# Mutating an antibody Fv against a Hymenobacter outer membrane protein

The target was an outer membrane protein from Hymenobacter, possibly a single domain of it.

Target sequence: MAEVLALLRQNPQLRLAVQGHTDNVGTAARNQQLSDDRASAVVTELTQAGIAAGRLQTAGFGQTKPLADNSTEEGRAKNRRVELVKL

Starting Fv, numbered sequentially along each chain: VH: QVQLQESGPGLVKPSETLSVTCTVSGGSISSVLVDWGWIRQPPGKGLEWIGSIEPLGSTDYNPSLKSRVTISVDTSKNQFSLKLSSVTAADTAVYYCAREVPTFDKESLRLRNSYIDHWGQGTLVTVSS VL: DIQMTQSPSTLSASVGDSVTITCRASQSIDNYLAWYQQKPGKAPKLLIYKASTLESGVPSRFSGSGSGTEFTLTISSLQPDDFATYYCQQYYDVPYTFGQGTKLEIK

Here is the predicted structure of the unmutated complex.
């Protein structure tokens, strides 16, 4: 988290979409909520550290955007992530 | 400051189930940004990652132990637990609980891949008749 | 599984020396490597994550470098408190794996 905060402080015009993702274990609805919660938790930590809320957007994608094969444990671990997208 | 403390029986008979509980204080076990892990160290030997659990119950287990390992969370007690079935003398080790935190990668702009930022004190579990 | 090989297994040095410990991965792990210090009877302690990022509160005489398959931990101007066993760990893929350890002993 300190590295994300440093990036935002060093680049005052930078705006980010914070995007949560899951593996495919569990229901799509549970995974959507989990991904929303992960994105919100990141934004909350950043705003509590002084980043203006208007610089950050949140989205959860649940299990719908895998980076790796969900049939393997390694792939599932890679899919459980938060991505930061430049706006 | 988060603190982790292992507890459980220090002696387990062969073929039985080893059980260790980690109590988390100074933080919530339900934090969606962290995972909770177990590592062991046989006396005088190196470290072996056993597995991890995320707050909503998804687990990763070391394939070498996967058939015998269960990691679970009790949010009401702010605890997580390790069970290792069918133990032998080879399972004698110090068992550590751990907090695992994600790494930010500036190039991909991702938070994933977790390292251990905090360890419990460890508890020795001996497997003996 | 990704194998982590540390060298040397044991290193003898004097207070004030500089030492280097090497960790090699059996495949590329990018920079997903951590270093831990462990003293006898104690839990490991995080020193460095992401190959070269110093954990808060760790003295600046500790430094890490490397990426891909080869990594180093350097301790400059050794202090008495630095004599311990050091472990590298990859966290690129599960199962996460540790090196066998390097014991740093007082000469």

All structures and outcomes here were computed rather than measured, and may not reflect real binding.

## VH L111F

VH L111F was predicted to weaken binding. In CDR-H3, L111 had rested against the target's V42 and V82, and its backbone had hydrogen-bonded to that of V82. With phenylalanine, the complex could not be modelled reliably. The ring may have been too bulky beside this strand pairing.

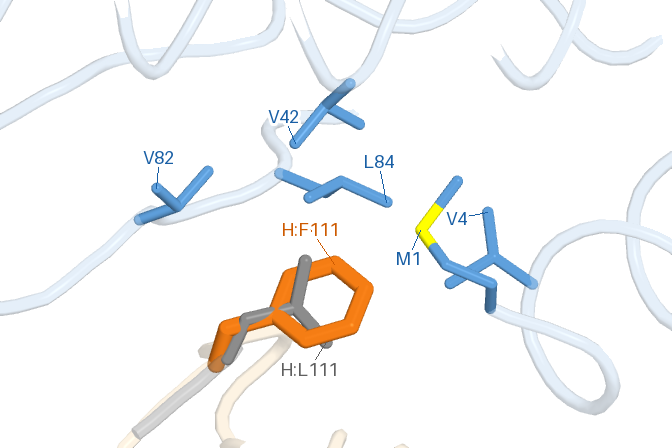
VH L111F near target V42, V82 and L84, with the old side chain gray, the new one orange and target residues blue. In every panel, a dashed line is a polar contact in that particular model; a bond that most other predictions lack is treated as absent in the text.

## VH F104Y

Between the running best and the VH F104Y variant, the better predicted binder was the running best. F104, in CDR-H3, had lain across the target's E3, V4, L7 and L84, whereas the variant had no dependable pose. Tyrosine adds only a hydroxyl, which this largely nonpolar patch probably accommodated poorly.

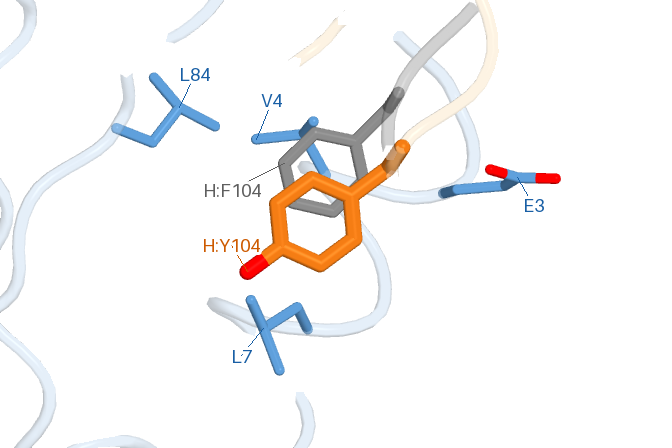
VH F104Y beside target E3, V4, L7 and L84.

## VL T53Q

For VL T53Q, the computed result was parity with the running best, which was retained. This CDR-L2 threonine had only grazed the target's E3, and glutamine made no lasting contact. Elsewhere, VL D93 lost its salt bridge to target K78 while VH D60 escaped a like-charge approach to target E73, changes that may have offset each other.

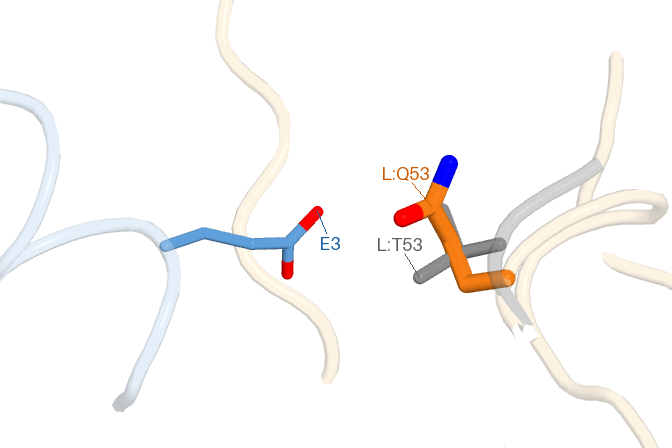
VL T53Q near target E3.

## VH D35E

With VH D35E in place, the binder was predicted to outperform the running best, and the mutation was carried forward. Glutamate keeps the negative charge and reaches one methylene further. Neither residue at this CDR-H1 position touched the target consistently, however, so the contacts did not explain the gain.

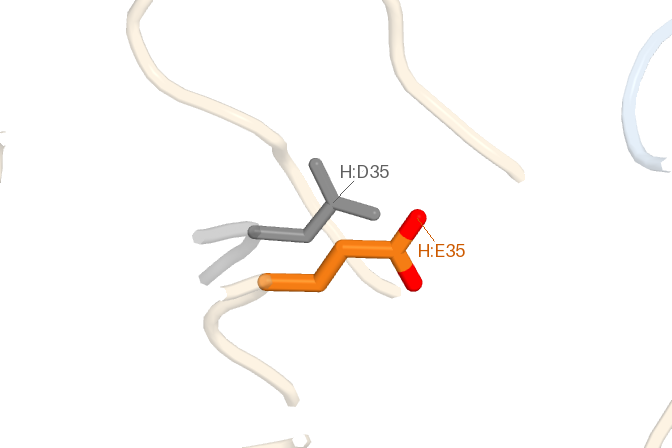
VH D35E, with no target residue close enough to draw.

## VH T59L

Computationally, the binder carrying VH T59L bound comparably to the running best, and it was not adopted. Neither side chain at this CDR-H2 position engaged the target. VH L33 gained contact with target A41 and VL D93 lost contact with target E74, a small apparent trade.

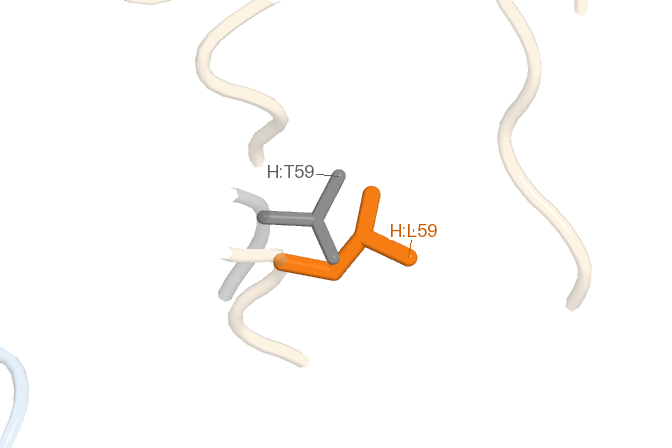
VH T59L, with no target residue within drawing range.

## VH F104I

VH F104I sharply weakened predicted binding and left the binder's placement uncertain. Isoleucine is hydrophobic, but its shorter, branched side chain probably could not cover the target's V4, L7 and L84 as a flat ring did. Taken with F104Y, this suggested that the site needed both the right shape and a nonpolar surface.

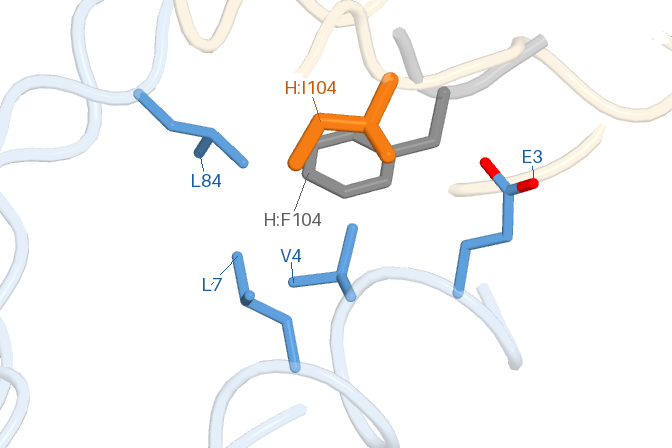
VH F104I beside target E3, V4, L7 and L84.

## VH R112Y

VH R112Y was predicted to strengthen binding greatly, and the variant became the running best. The CDR-H3 arginine had lain against the target's R81, whereas tyrosine settled against L67 and K78. It plausibly helped by removing a positive charge from basic surroundings and offering a ring to leucine and the lysine's aliphatic stem. VH V32 and L33 also gained contacts along the target helix, at L34, D37 and A41.

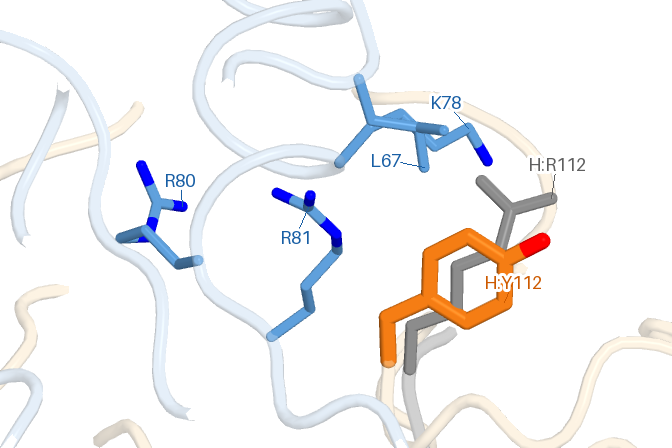
VH R112Y among target L67, K78, R80 and R81.

## VH L56D

Of the running best and the VH L56D variant, the running best was by far the better predicted binder. In CDR-H2, leucine had made a hydrophobic contact with the target's L34. Aspartate stayed against L34 and added a salt bridge to target R38, but VH V32 lost its L34 contact and its backbone hydrogen bond to R38. The link from VH E35 to target R80 also broke. One new ion pair apparently could not repay these losses.

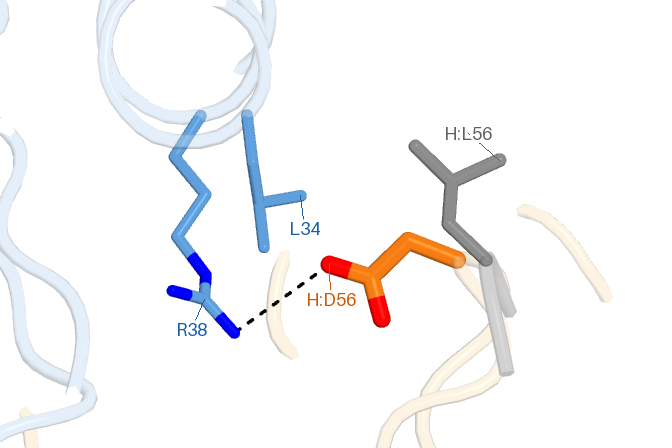
VH L56D near target L34 and R38, with the old binder laid onto the new pose.

## VH E35D

For the reversion VH E35D, the computed result was a large loss relative to the running best. In this background, E35 had formed a salt bridge with the target's R80, which the shorter aspartate did not make. Backbone hydrogen bonds from VH V32 to target R38 and VH Y61 to target E73 also disappeared. Glutamate's extra reach probably mattered, and it stayed.

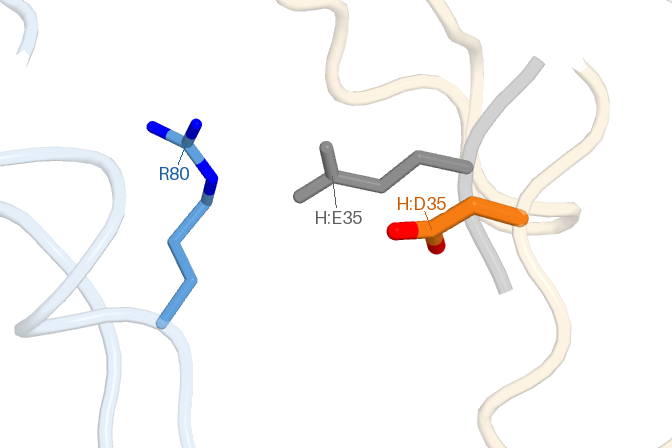
VH E35D near target R80.

## VH L56D + VH K106R

With VH L56D + VH K106R in place, the binder was predicted to underperform the running best. D56 touched the target's L34 and made a backbone hydrogen bond to R30. In CDR-H3, R106 hydrogen-bonded to target Q10, where lysine had had no regular partner. VH V32 again lost its hold on target L34 and R38, and also on D37. The resemblance to L56D alone pointed to aspartate as the likely liability.

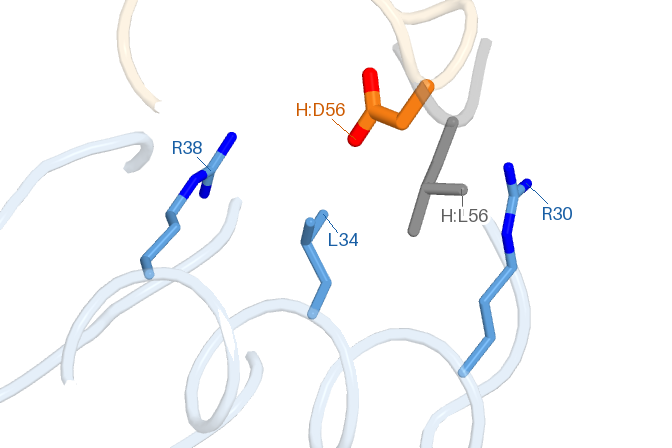
VH L56D near target R30, L34 and R38.

## VH L111P + VH Y112W

Computationally, the binder carrying VH L111P + VH Y112W bound far less favorably than the running best, and no trustworthy pose emerged. Proline lacks the amide hydrogen used in strand pairing, so it may have broken the backbone link to target V82. Tryptophan may also have crowded target L67 and K78, but the two effects could not be separated.

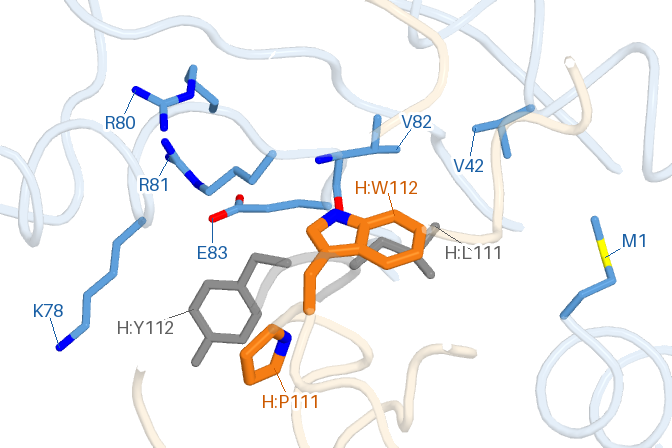
VH L111P and VH Y112W near target V42, K78, R81 and V82.

## VH L33P + VH G57L

VH L33P + VH G57L greatly weakened predicted binding. L33 had covered the target's A41 and V42, whereas proline touched M1 instead, and neighboring VH V32 lost contacts with target L34, D37 and R38. Position 57 stayed clear of the target with either residue. Proline may have distorted CDR-H1, or replacing a flexible glycine may have strained CDR-H2.

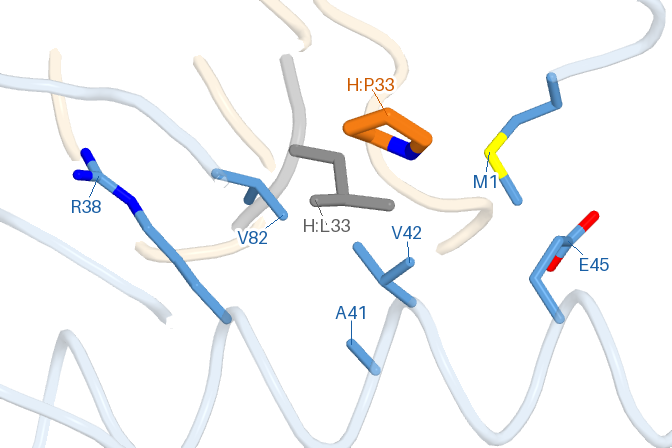
VH L33P near target M1, R38, A41 and V42.

## VH K106R + VL Y92Q

VH K106R + VL Y92Q was predicted to strengthen binding, and both mutations were carried forward. R106 leaned against the target's L7, giving this position a contact that lysine had lacked. In CDR-L3, Q92 preserved tyrosine's backbone hydrogen bond to target K78. The added contact offered a possible explanation, but neither mutation was tested alone.

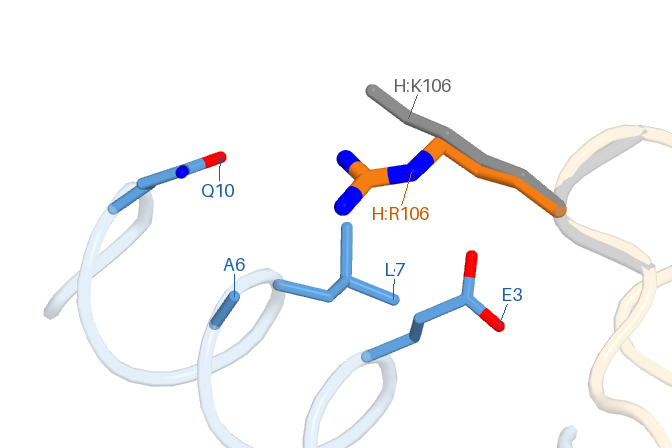
VH K106R near target E3, A6, L7 and Q10.

## VH Y61F

Between the running best and the VH Y61F variant, neither was the better predicted binder, so tyrosine stayed. This CDR-H2 residue hydrogen-bonded to the target's E73 through the backbone, which likely made its hydroxyl dispensable. VH S58 lost contact with target V25 at no evident cost.

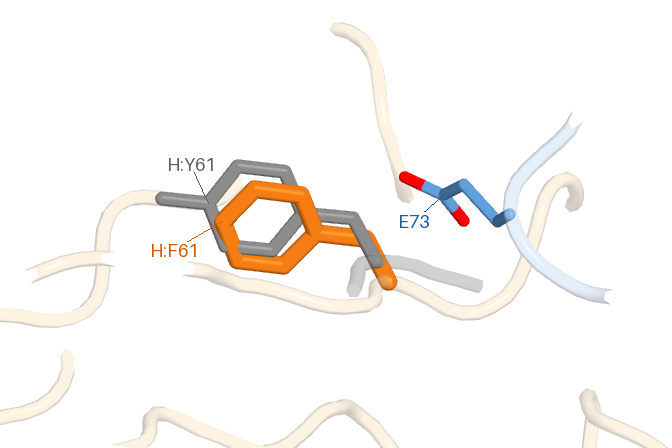
VH Y61F beside target E73.

## VH L109I + VL Q92N

For VH L109I + VL Q92N, the computed result was a large loss relative to the running best. CDR-H3 slipped two residues along the target strand: I109 paired with V82 instead of L84, VH E107 took over L84, and VH L111 moved to R80. The shorter VL N92 also lost the backbone hydrogen bond to target K78. The shifted register probably fitted poorly, though either mutation could have contributed.

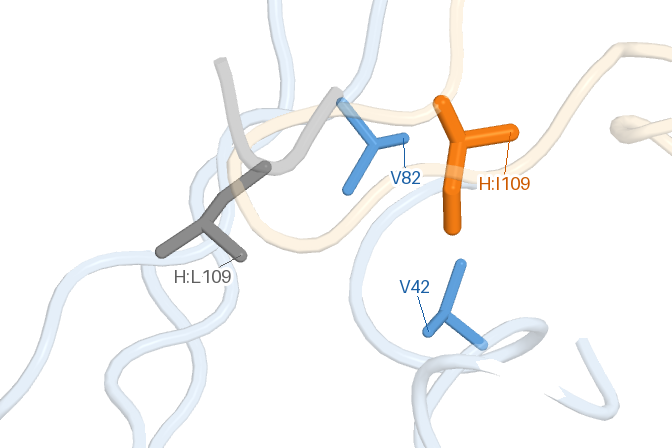
VH L109I near target V42 and V82, with the old binder laid onto the new pose.

## VH L56D + VL V94L

With VH L56D + VL V94L in place, the binder was predicted to underperform the running best. D56 again contacted the target's R30 and L34, while VH V32 again lost its links to L34 and R38. In CDR-L3, L94 touched target A77 in place of valine's E73 and E74. The recurring pattern implicated D56 and left the effect of V94L unresolved.

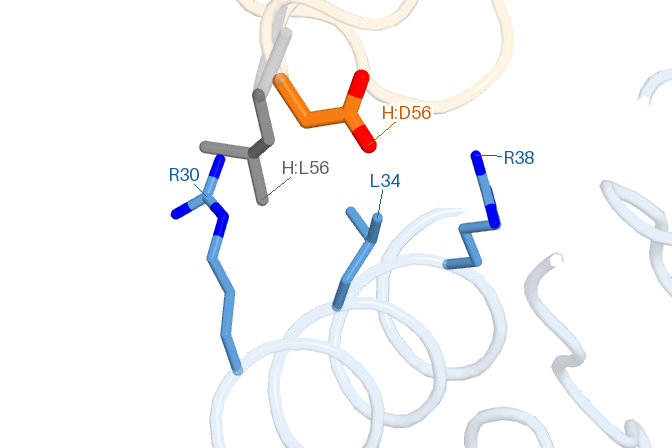
VH L56D beside target R30, L34 and R38.

## VH S108L

Computationally, the binder carrying VH S108L bound more favorably than the running best, and the mutation was kept. Serine had made no persistent contact, and leucine only brushed the target's E83. Nearby, VH R110 gained contact with target R81. Leucine may have steadied CDR-H3, but so light a touch did not fully explain the gain.

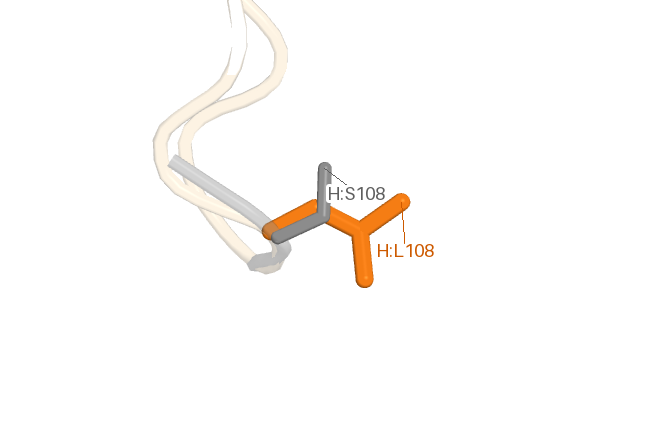
VH S108L, with no target residue near enough to show.

## The final design

The best design overall combined VH D35E + VH K106R + VH S108L + VH R112Y + VL Y92Q. It was predicted to bind far better than the starting Fv, with a confidently modelled interface.

Final sequences: VH: QVQLQESGPGLVKPSETLSVTCTVSGGSISSVLVEWGWIRQPPGKGLEWIGSIEPLGSTDYNPSLKSRVTISVDTSKNQFSLKLSSVTAADTAVYYCAREVPTFDRELLRLYNSYIDHWGQGTLVTVSS VL: DIQMTQSPSTLSASVGDSVTITCRASQSIDNYLAWYQQKPGKAPKLLIYKASTLESGVPSRFSGSGSGTEFTLTISSLQPDDFATYYCQQYQDVPYTFGQGTKLEIK

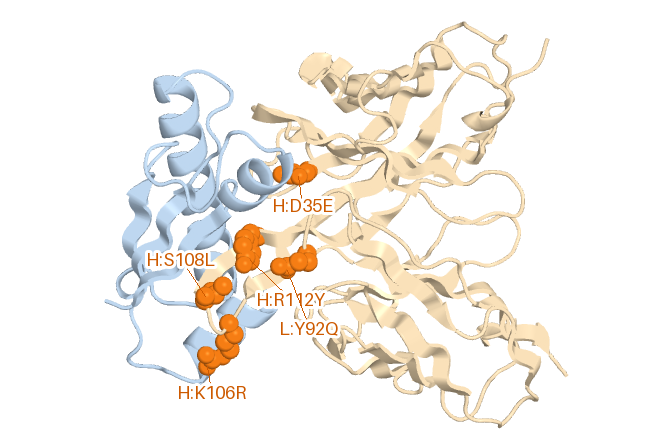
The whole final complex, with the target pale blue, the binder pale orange and side chains that differ from the start as orange spheres.

## What this target wants from a binder

The predictions favored a CDR-H3 paired with the target's edge strand, with leucines at VH 109 and 111 opposite L84 and V82, and VH R110 bridging to E83. Phenylalanine at VH 104 suited the target's V4, L7 and L84, while tyrosine at VH 112 suited L67 and K78. Leucine was also preferred at VH 108.

Along the target helix from L34 to V42, the models favored nonpolar side chains at VH 32, 33 and 56. Acidic residues met the target's basic ones: VH E35 and D60 at R80, VH E54 at R38, and VL D93 at K78. VH R106 and VL Q92 were supported only as a pair.

The predictions argued against tyrosine or isoleucine at VH 104, phenylalanine at VH 111, arginine at VH 112, and aspartate at VH 35 or 56. Combinations that put proline into contacting loops or shifted the strand register also fared badly. A new salt bridge was no guarantee of a predicted gain when the surrounding packing and backbone hydrogen bonds were lost.